# Substitutions in a minibinder against a bacterial HEPN domain protein

The starting design was a 74-residue helical minibinder modelled against a bacterial HEPN domain-containing protein.

Target sequence: MQKTIDYWLEEAEEASKVADHLFEKKDFSYSLFFGHLAVEKIIKAIYIKKRNEHAPQIHNLVRLAEQAGIALSAEQKETLIIITAFNLESRYPDEKRSFRIKCTEQYTKVELTKIREVIKWLKSIMQS

Starting design: DFDDFDDDLDDEEERALRAIIDLALRFYRRARNGGRPPEEDREELERLAERARRRGLYFYYRLARVLLSLFFDQ

Modelled complex:
Amino acid sequence: MQKTIDYWLEEAEEASKVADHLFEKKDFSYSLFFGHLAVEKIIKAIYIKKRNEHAPQIHNLVRLAEQAGIALSAEQKETLIIITAFNLESRYPDEKRSFRIKCTEQYTKVELTKIREVIKWLKSIMQS
Amino acid sequence: DFDDFDDDLDDEEERALRAIIDLALRFYRRARNGGRPPEEDREELERLAERARRRGLYFYYRLARVLLSLFFDQ
């Protein structure tokens, strides 16, 4: 199972770097989509470490984190709800493309910073 | 693994998404190692994009096009 954990952690790093490159290219909503993916992959690594089982195919980060046994404060839960929306609103846009329009450079920069903080926090759980 | 999917997606959409993401991560890994993605991988992403377009899966089409631009258009 350690090899599978390392696989998910490596893919989380790669997804995070793709998100950074998409931001540089001004593909902001796609950058946040990969930001969600990076967080999801780290939670899957925690799931495997704690459960010694393959992680479920779940994009809802709160549900995935709870199944992985991660204790969430109210603030952490709210942050994961917001990040989960980057996946859902990208895949299921409304007719006005509200999510794409909301993803300005400033909005995306703030949310990527929050994602990096979440990644750091989740990695600290992996090290404990 | 094509049998793993989120309850929010049908099997076809999840497979398309996973294939596109897997290619993107492979492209990044090769670029980071100083290499170039093989032309065959570019062609596969083009095929995934066209398949998504024909099926009306517009997010997956746009995602594939954005990634093609990211890794192959400079």
């Amino acid at each position: 199972m350690q090899k599978t954990i390392d696989y998910w952690l490596e893919e989380a790093e790669e997804a995070s770097k793709v998100a950074d490159h998409l931001f540089e290219k001004k593909d902001f909503s796609y950058s946040l989509f990969f930001g969600h993916l990076a967080v999801e992959k780290i939670i899957k690594a925690i799931y495997i470490k704690k459960r010694n089982e393959h992680a479920p195919q779940i994009h809802n980060l709160v549900r995935l984190a709870e199944q992985a046994g991660i204790a969430l404060s109210a603030e952490q839960k709210e942050t994961l709800i917001i990040i989960t929306a980057f996946n859902l609103e990208s895949r299921y846009p409304d007719e006005k493309r509200s999510f794409r329009i909301k993803c300005t450079e400033q909005y995306t920069k703030v949310e990527l910073t929050k994602i990096r903080e979440v990644i750091k926090w989740l990695k600290s759980i992996m090290q404990s | 693994d094509f049998d793993d999917f989120d309850d929010d997606l049908d099997d076809e959409e999840e497979r398309a998404l996973r294939a596109i993401i897997d290619l993107a991560l492979r492209f990044y890994r090769r670029a980071r190692n100083g290499g170039r993605p093989p032309e065959e991988d570019r062609e596969e992403l083009e095929r995934l994009a066209e398949r998504a377009r024909r099926r009306g899966l517009y997010f997956y089409y746009r995602l594939a096009r954005v990634l093609l631009s990211l890794f192959f258009d400079q």

The binder lay against the target's helices mainly through its first and third helices. Binder L17, I21, A24, F59, L63, V66 and L67 covered a largely aromatic patch around target Y30, F33 and F34. Binder L25, Y28 and R29 faced the more polar stretch from target E11 to H21, and binder L9 reached target R91 and Y92 from a loop.

All structures were computer models, and the effects on binding were predictions from evaluating those interfaces, not measurements. Each trial made one substitution in the template, the leading design at that point.

## Trial 1: L67K

Binder L67, in the third helix, rested against target F34. With lysine there, the design was a much poorer predicted binder. K67 formed a salt bridge with target D27 and touched Y30, but the binder shifted and several hydrophobic contacts were lost. The ion pair apparently could not replace a leucine covering an aromatic ring.

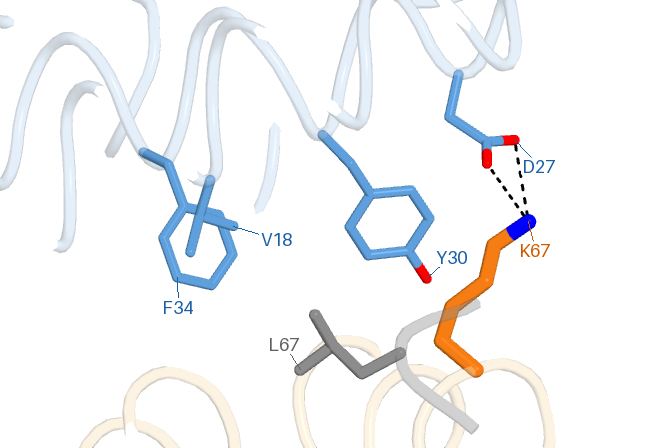
L67K near target D27, Y30 and F34, with the old side chain gray, the new one orange and target residues blue. These views use one predicted model apiece and draw its polar contacts as dashes; some don't hold up in repeat predictions, and the text doesn't count them.

## Trial 2: V66I

One position earlier, binder V66 touched target D27 and Y30. Isoleucine made a far poorer predicted binder. It kept Y30 but lost D27, and contacts along the binder's first helix rearranged. The extra methylene may have disturbed the seating of both helices.

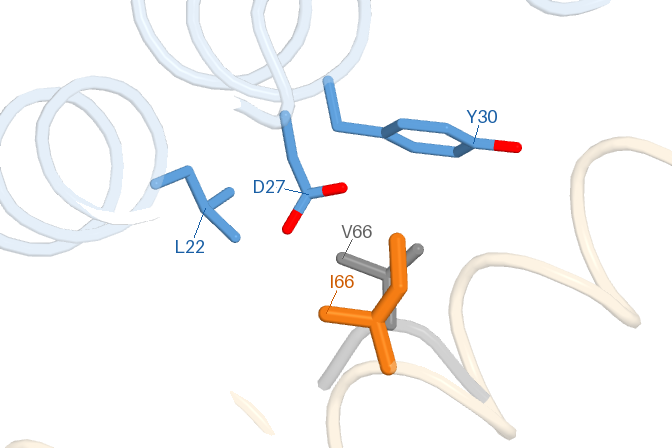
V66I with target L22, D27 and Y30.

## Trial 3: L9W

In the binder's N-terminal loop, L9 lay against target R91 and Y92. The tryptophan variant was a much poorer predicted binder. W9 exchanged target Y92 for H59, while binder F2 and F5 gained contacts. The bulky indole may have displaced the loop, though the contacts do not explain so large a drop.

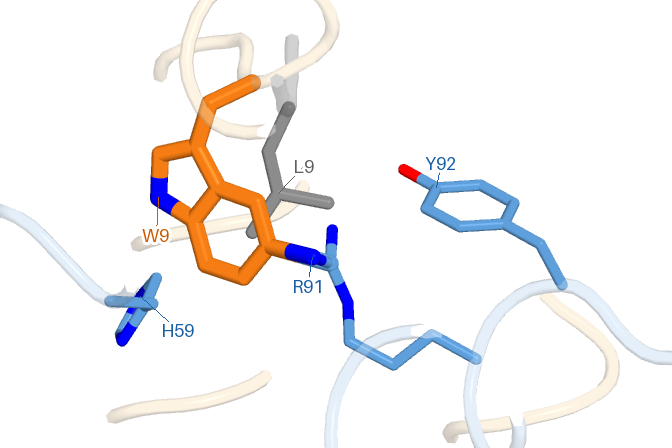
L9W with target H59, R91 and Y92.

## Trial 4: F59Y

Binder F59, in the third helix, sat among target Y30, F33, S90 and R91. Adding a hydroxyl gave a far poorer predicted binder, for which no reliable arrangement of the complex emerged. Perhaps the site had no room or partner for a polar ring tip.

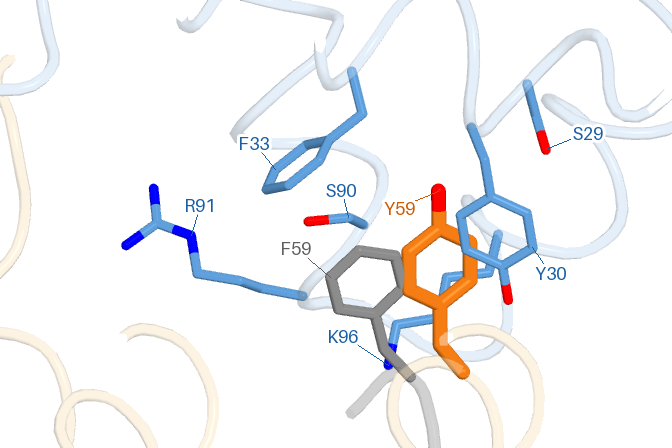
F59Y with target Y30, F33, S90 and R91.

## Trial 5: F59A

Alanine removed the same ring from between target Y30, F33, S90 and R91. This design was a much poorer predicted binder. A59 made a backbone hydrogen bond with target Y30 and touched P93, but a methyl group presumably left most of the site empty.

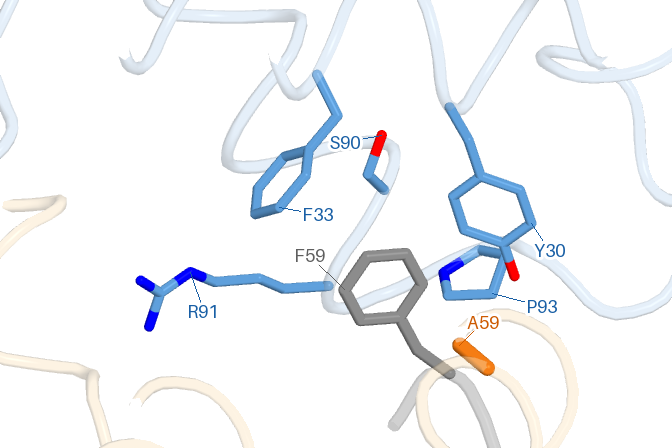
F59A with target Y30, F33, R91 and P93.

## Trial 6: L9D

Aspartate replaced binder L9, the loop residue beside target R91 and Y92. The result was a far poorer predicted binder. D9 held no lasting contact, not even with the arginine, and binder L67 lost target F34. The carboxylate probably favored water over this surface.

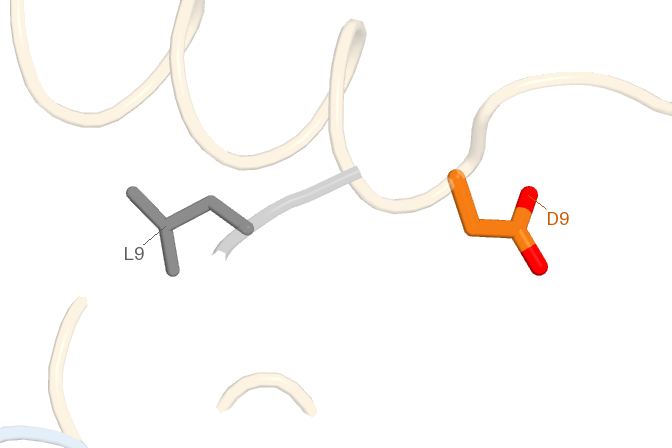
L9D with the old binder superposed on the new pose and no target residue near enough to draw.

## Trial 7: R29K

Binder R29, in the first helix, formed a salt bridge with target E14. Lysine conserved the charge but made a much poorer predicted binder. K29 paired with target E10 while still touching E14, and farther away binder L9, E14 and L17 lost contacts. Arginine's broad guanidinium group may have held the helix in better register.

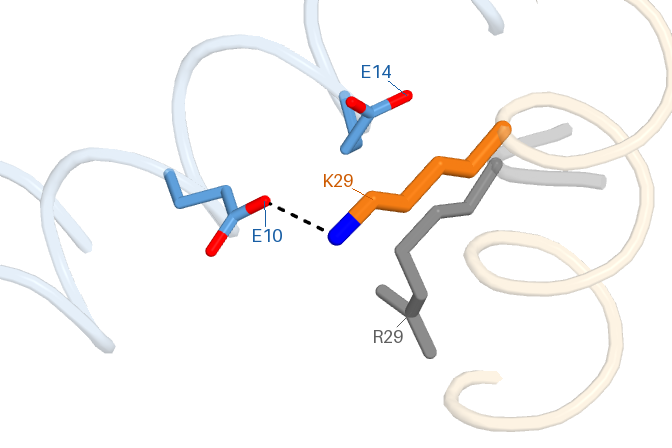
R29K with target E10 and E14.

## Trial 8: Y28H

Next door, binder Y28 lay across target E14, K17, V18 and H21. Histidine gave a poorer predicted binder. H28 hydrogen-bonded to target E14 and kept K17 and V18, but lost H21. The smaller ring seemed unable to span the site.

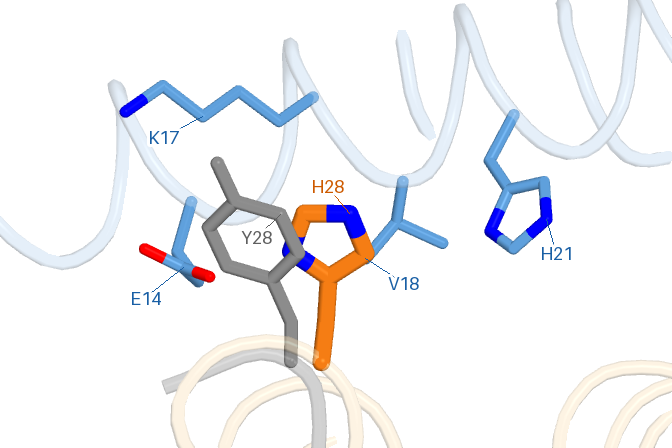
Y28H with target E14, K17, V18 and H21.

## Trial 9: F59Q

Glutamine replaced the binder phenylalanine that contacted target Y30, F33, S90 and R91. The variant was a far poorer predicted binder. Q59 made only a backbone hydrogen bond with target Y30, and binder L67 came away from target F34. Together with tyrosine and alanine, this suggested a need for a large, wholly nonpolar side chain.

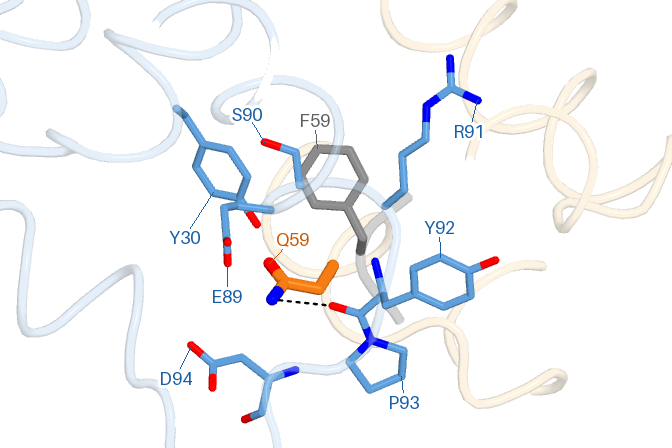
F59Q with target Y30, S90, R91 and Y92.

## Trial 10: Y28Q

Glutamine replaced binder Y28 over target E14, K17, V18 and H21. This design was a better predicted binder and became the template. Q28 retained the first three contacts and hydrogen-bonded to target H21, while the salt bridge from binder R29 moved from target E14 to E11. A flexible chain could plausibly cover V18 and still present its amide to H21, as histidine had not.

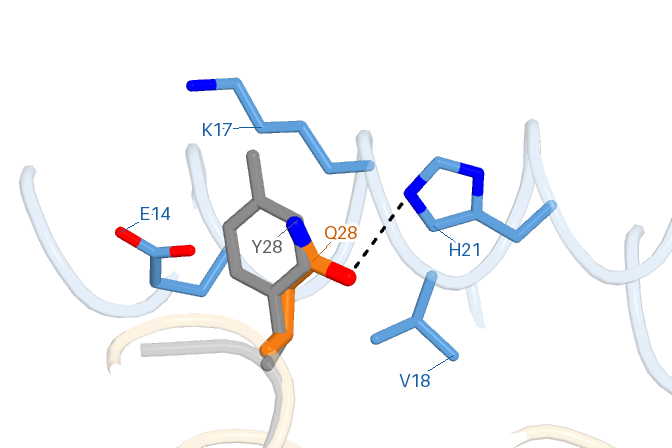
Y28Q with target E14, K17, V18 and H21.

## Trial 11: Q28I

Isoleucine replaced the new binder Q28, which touched target E14, K17 and V18 and hydrogen-bonded to H21. It made a poorer predicted binder than the template. I28 kept the same neighbors except H21, to which a hydrocarbon cannot hydrogen-bond, strengthening the inference that reaching H21 mattered.

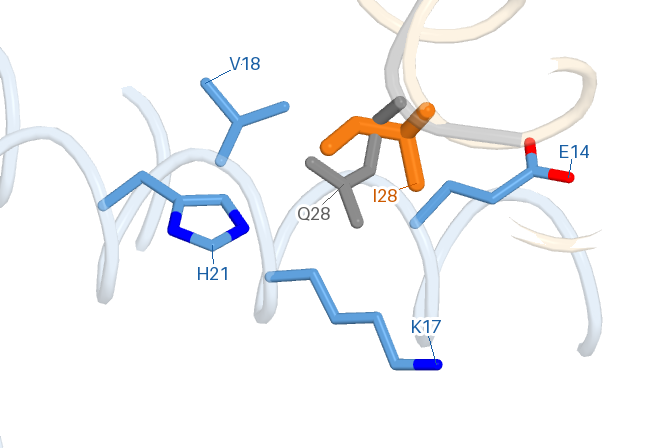
Q28I with target E14, K17, V18 and H21.

## Trial 12: R29N

Binder R29 now paired with target E11 and leaned on E14. With asparagine, the design was a poorer predicted binder. N29 hydrogen-bonded to target E10 and E14, but the salt bridge was gone. Since lysine had also fared badly, arginine's shape probably counted as well as its charge.

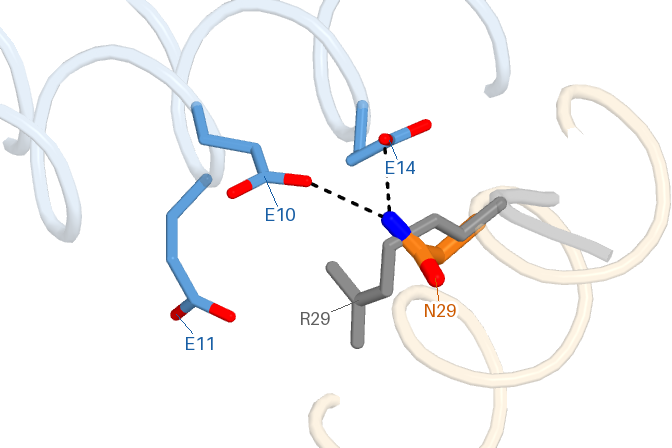
R29N with target E10, E11 and E14.

## Trial 13: L63E

Binder L63, in the third helix, lay against target Y30. Glutamate produced a much poorer predicted binder, with no dependable placement on the target. Burying a charge against the aromatic patch was the likely cost.

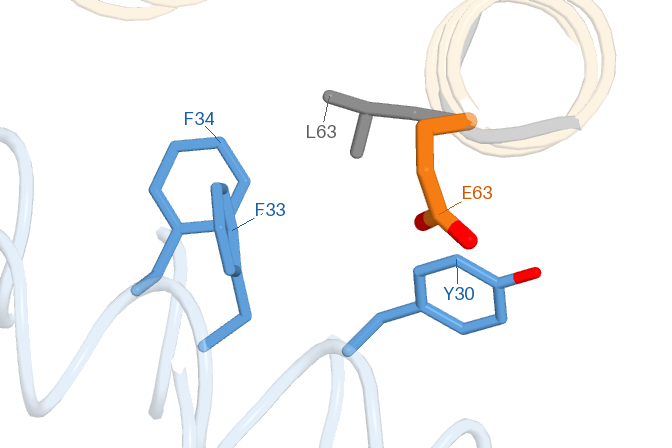
L63E superposed on the template's pose, with target Y30, F33 and F34.

## Trial 14: L9I

In this template, binder L9 only grazed target H59, R91 and Y92. The isoleucine variant was a comparable predicted binder and was not carried forward. I9 brushed the same residues, so the change in branching apparently mattered little at so loose a contact.

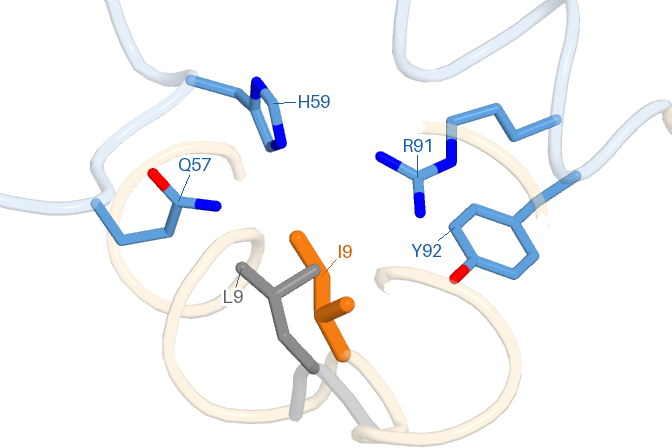
L9I with target H59, R91 and Y92.

## Trial 15: L9F

Phenylalanine then replaced binder L9 in its light contact with target H59, R91 and Y92. The design was neither a better nor a poorer predicted binder, and leucine stayed. F9 settled against target L88, R91 and Y92 without evident benefit. The position seemed to accept moderately sized hydrophobes, although tryptophan and aspartate had been tried only in the earlier template.

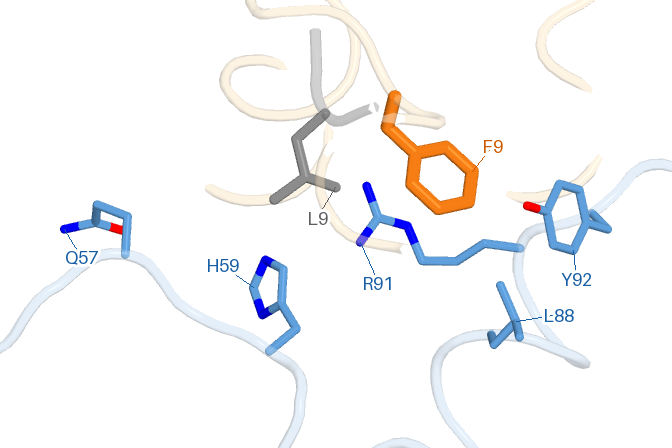
L9F with target H59, L88, R91 and Y92.

## Trial 16: R62Y

Binder R62, in the third helix, sat close to target R100, another positive charge. Tyrosine gave a better predicted binder, which became the template. Y62 only skimmed target Y30, and elsewhere binder E14 replaced binder R18 as the hydrogen-bond partner of target Q57. Relief of charge repulsion seemed a likelier explanation than new packing.

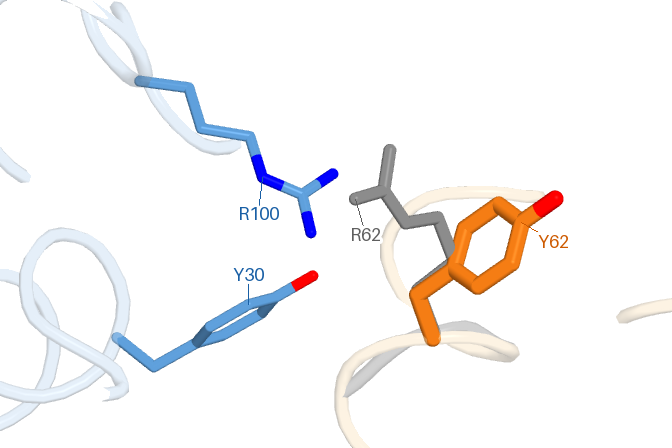
R62Y with target Y30 and R100.

## The final design

The best design carried Y28Q and R62Y. It was a far better predicted binder than the start, with a confidently modelled interface.

Final sequence: DFDDFDDDLDDEEERALRAIIDLALRFQRRARNGGRPPEEDREELERLAERARRRGLYFYYYLARVLLSLFFDQ

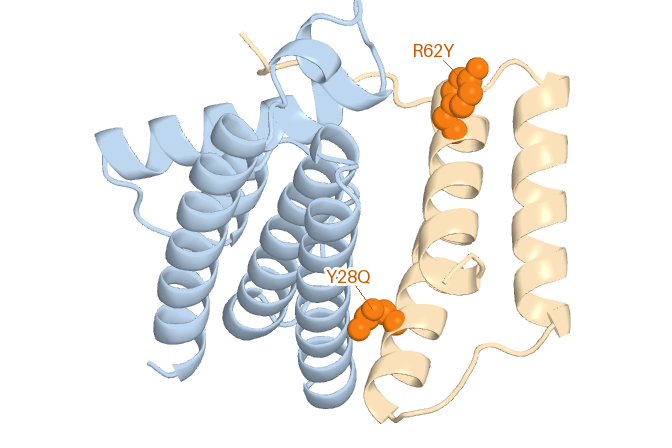
The final complex, with the target pale blue, the binder pale orange and the Y28Q and R62Y side chains as orange spheres.

## What this target wants from a binder

The predictions favored a close, nonpolar fit over target Y30, F33 and F34, using binder F59, L63, V66 and L67. They disfavored charge at 63 or 67, a smaller or more polar residue at 59, and even the slight enlargement of valine to isoleucine at 66. Binder L17, I21, A24, L25 and L70 added hydrophobic contacts, and F2, F5 and D6 engaged the target around H59, N60 and T84 in the final model, but none of these was varied.

Around that core, the predictions favored glutamine at binder position 28, able to hydrogen-bond to target H21, and arginine at 29, facing target E11 and E14. At binder position 62 they preferred tyrosine to a positive charge beside target R100. Binder position 9 accepted leucine, isoleucine or phenylalanine, while tryptophan and aspartate looked best avoided.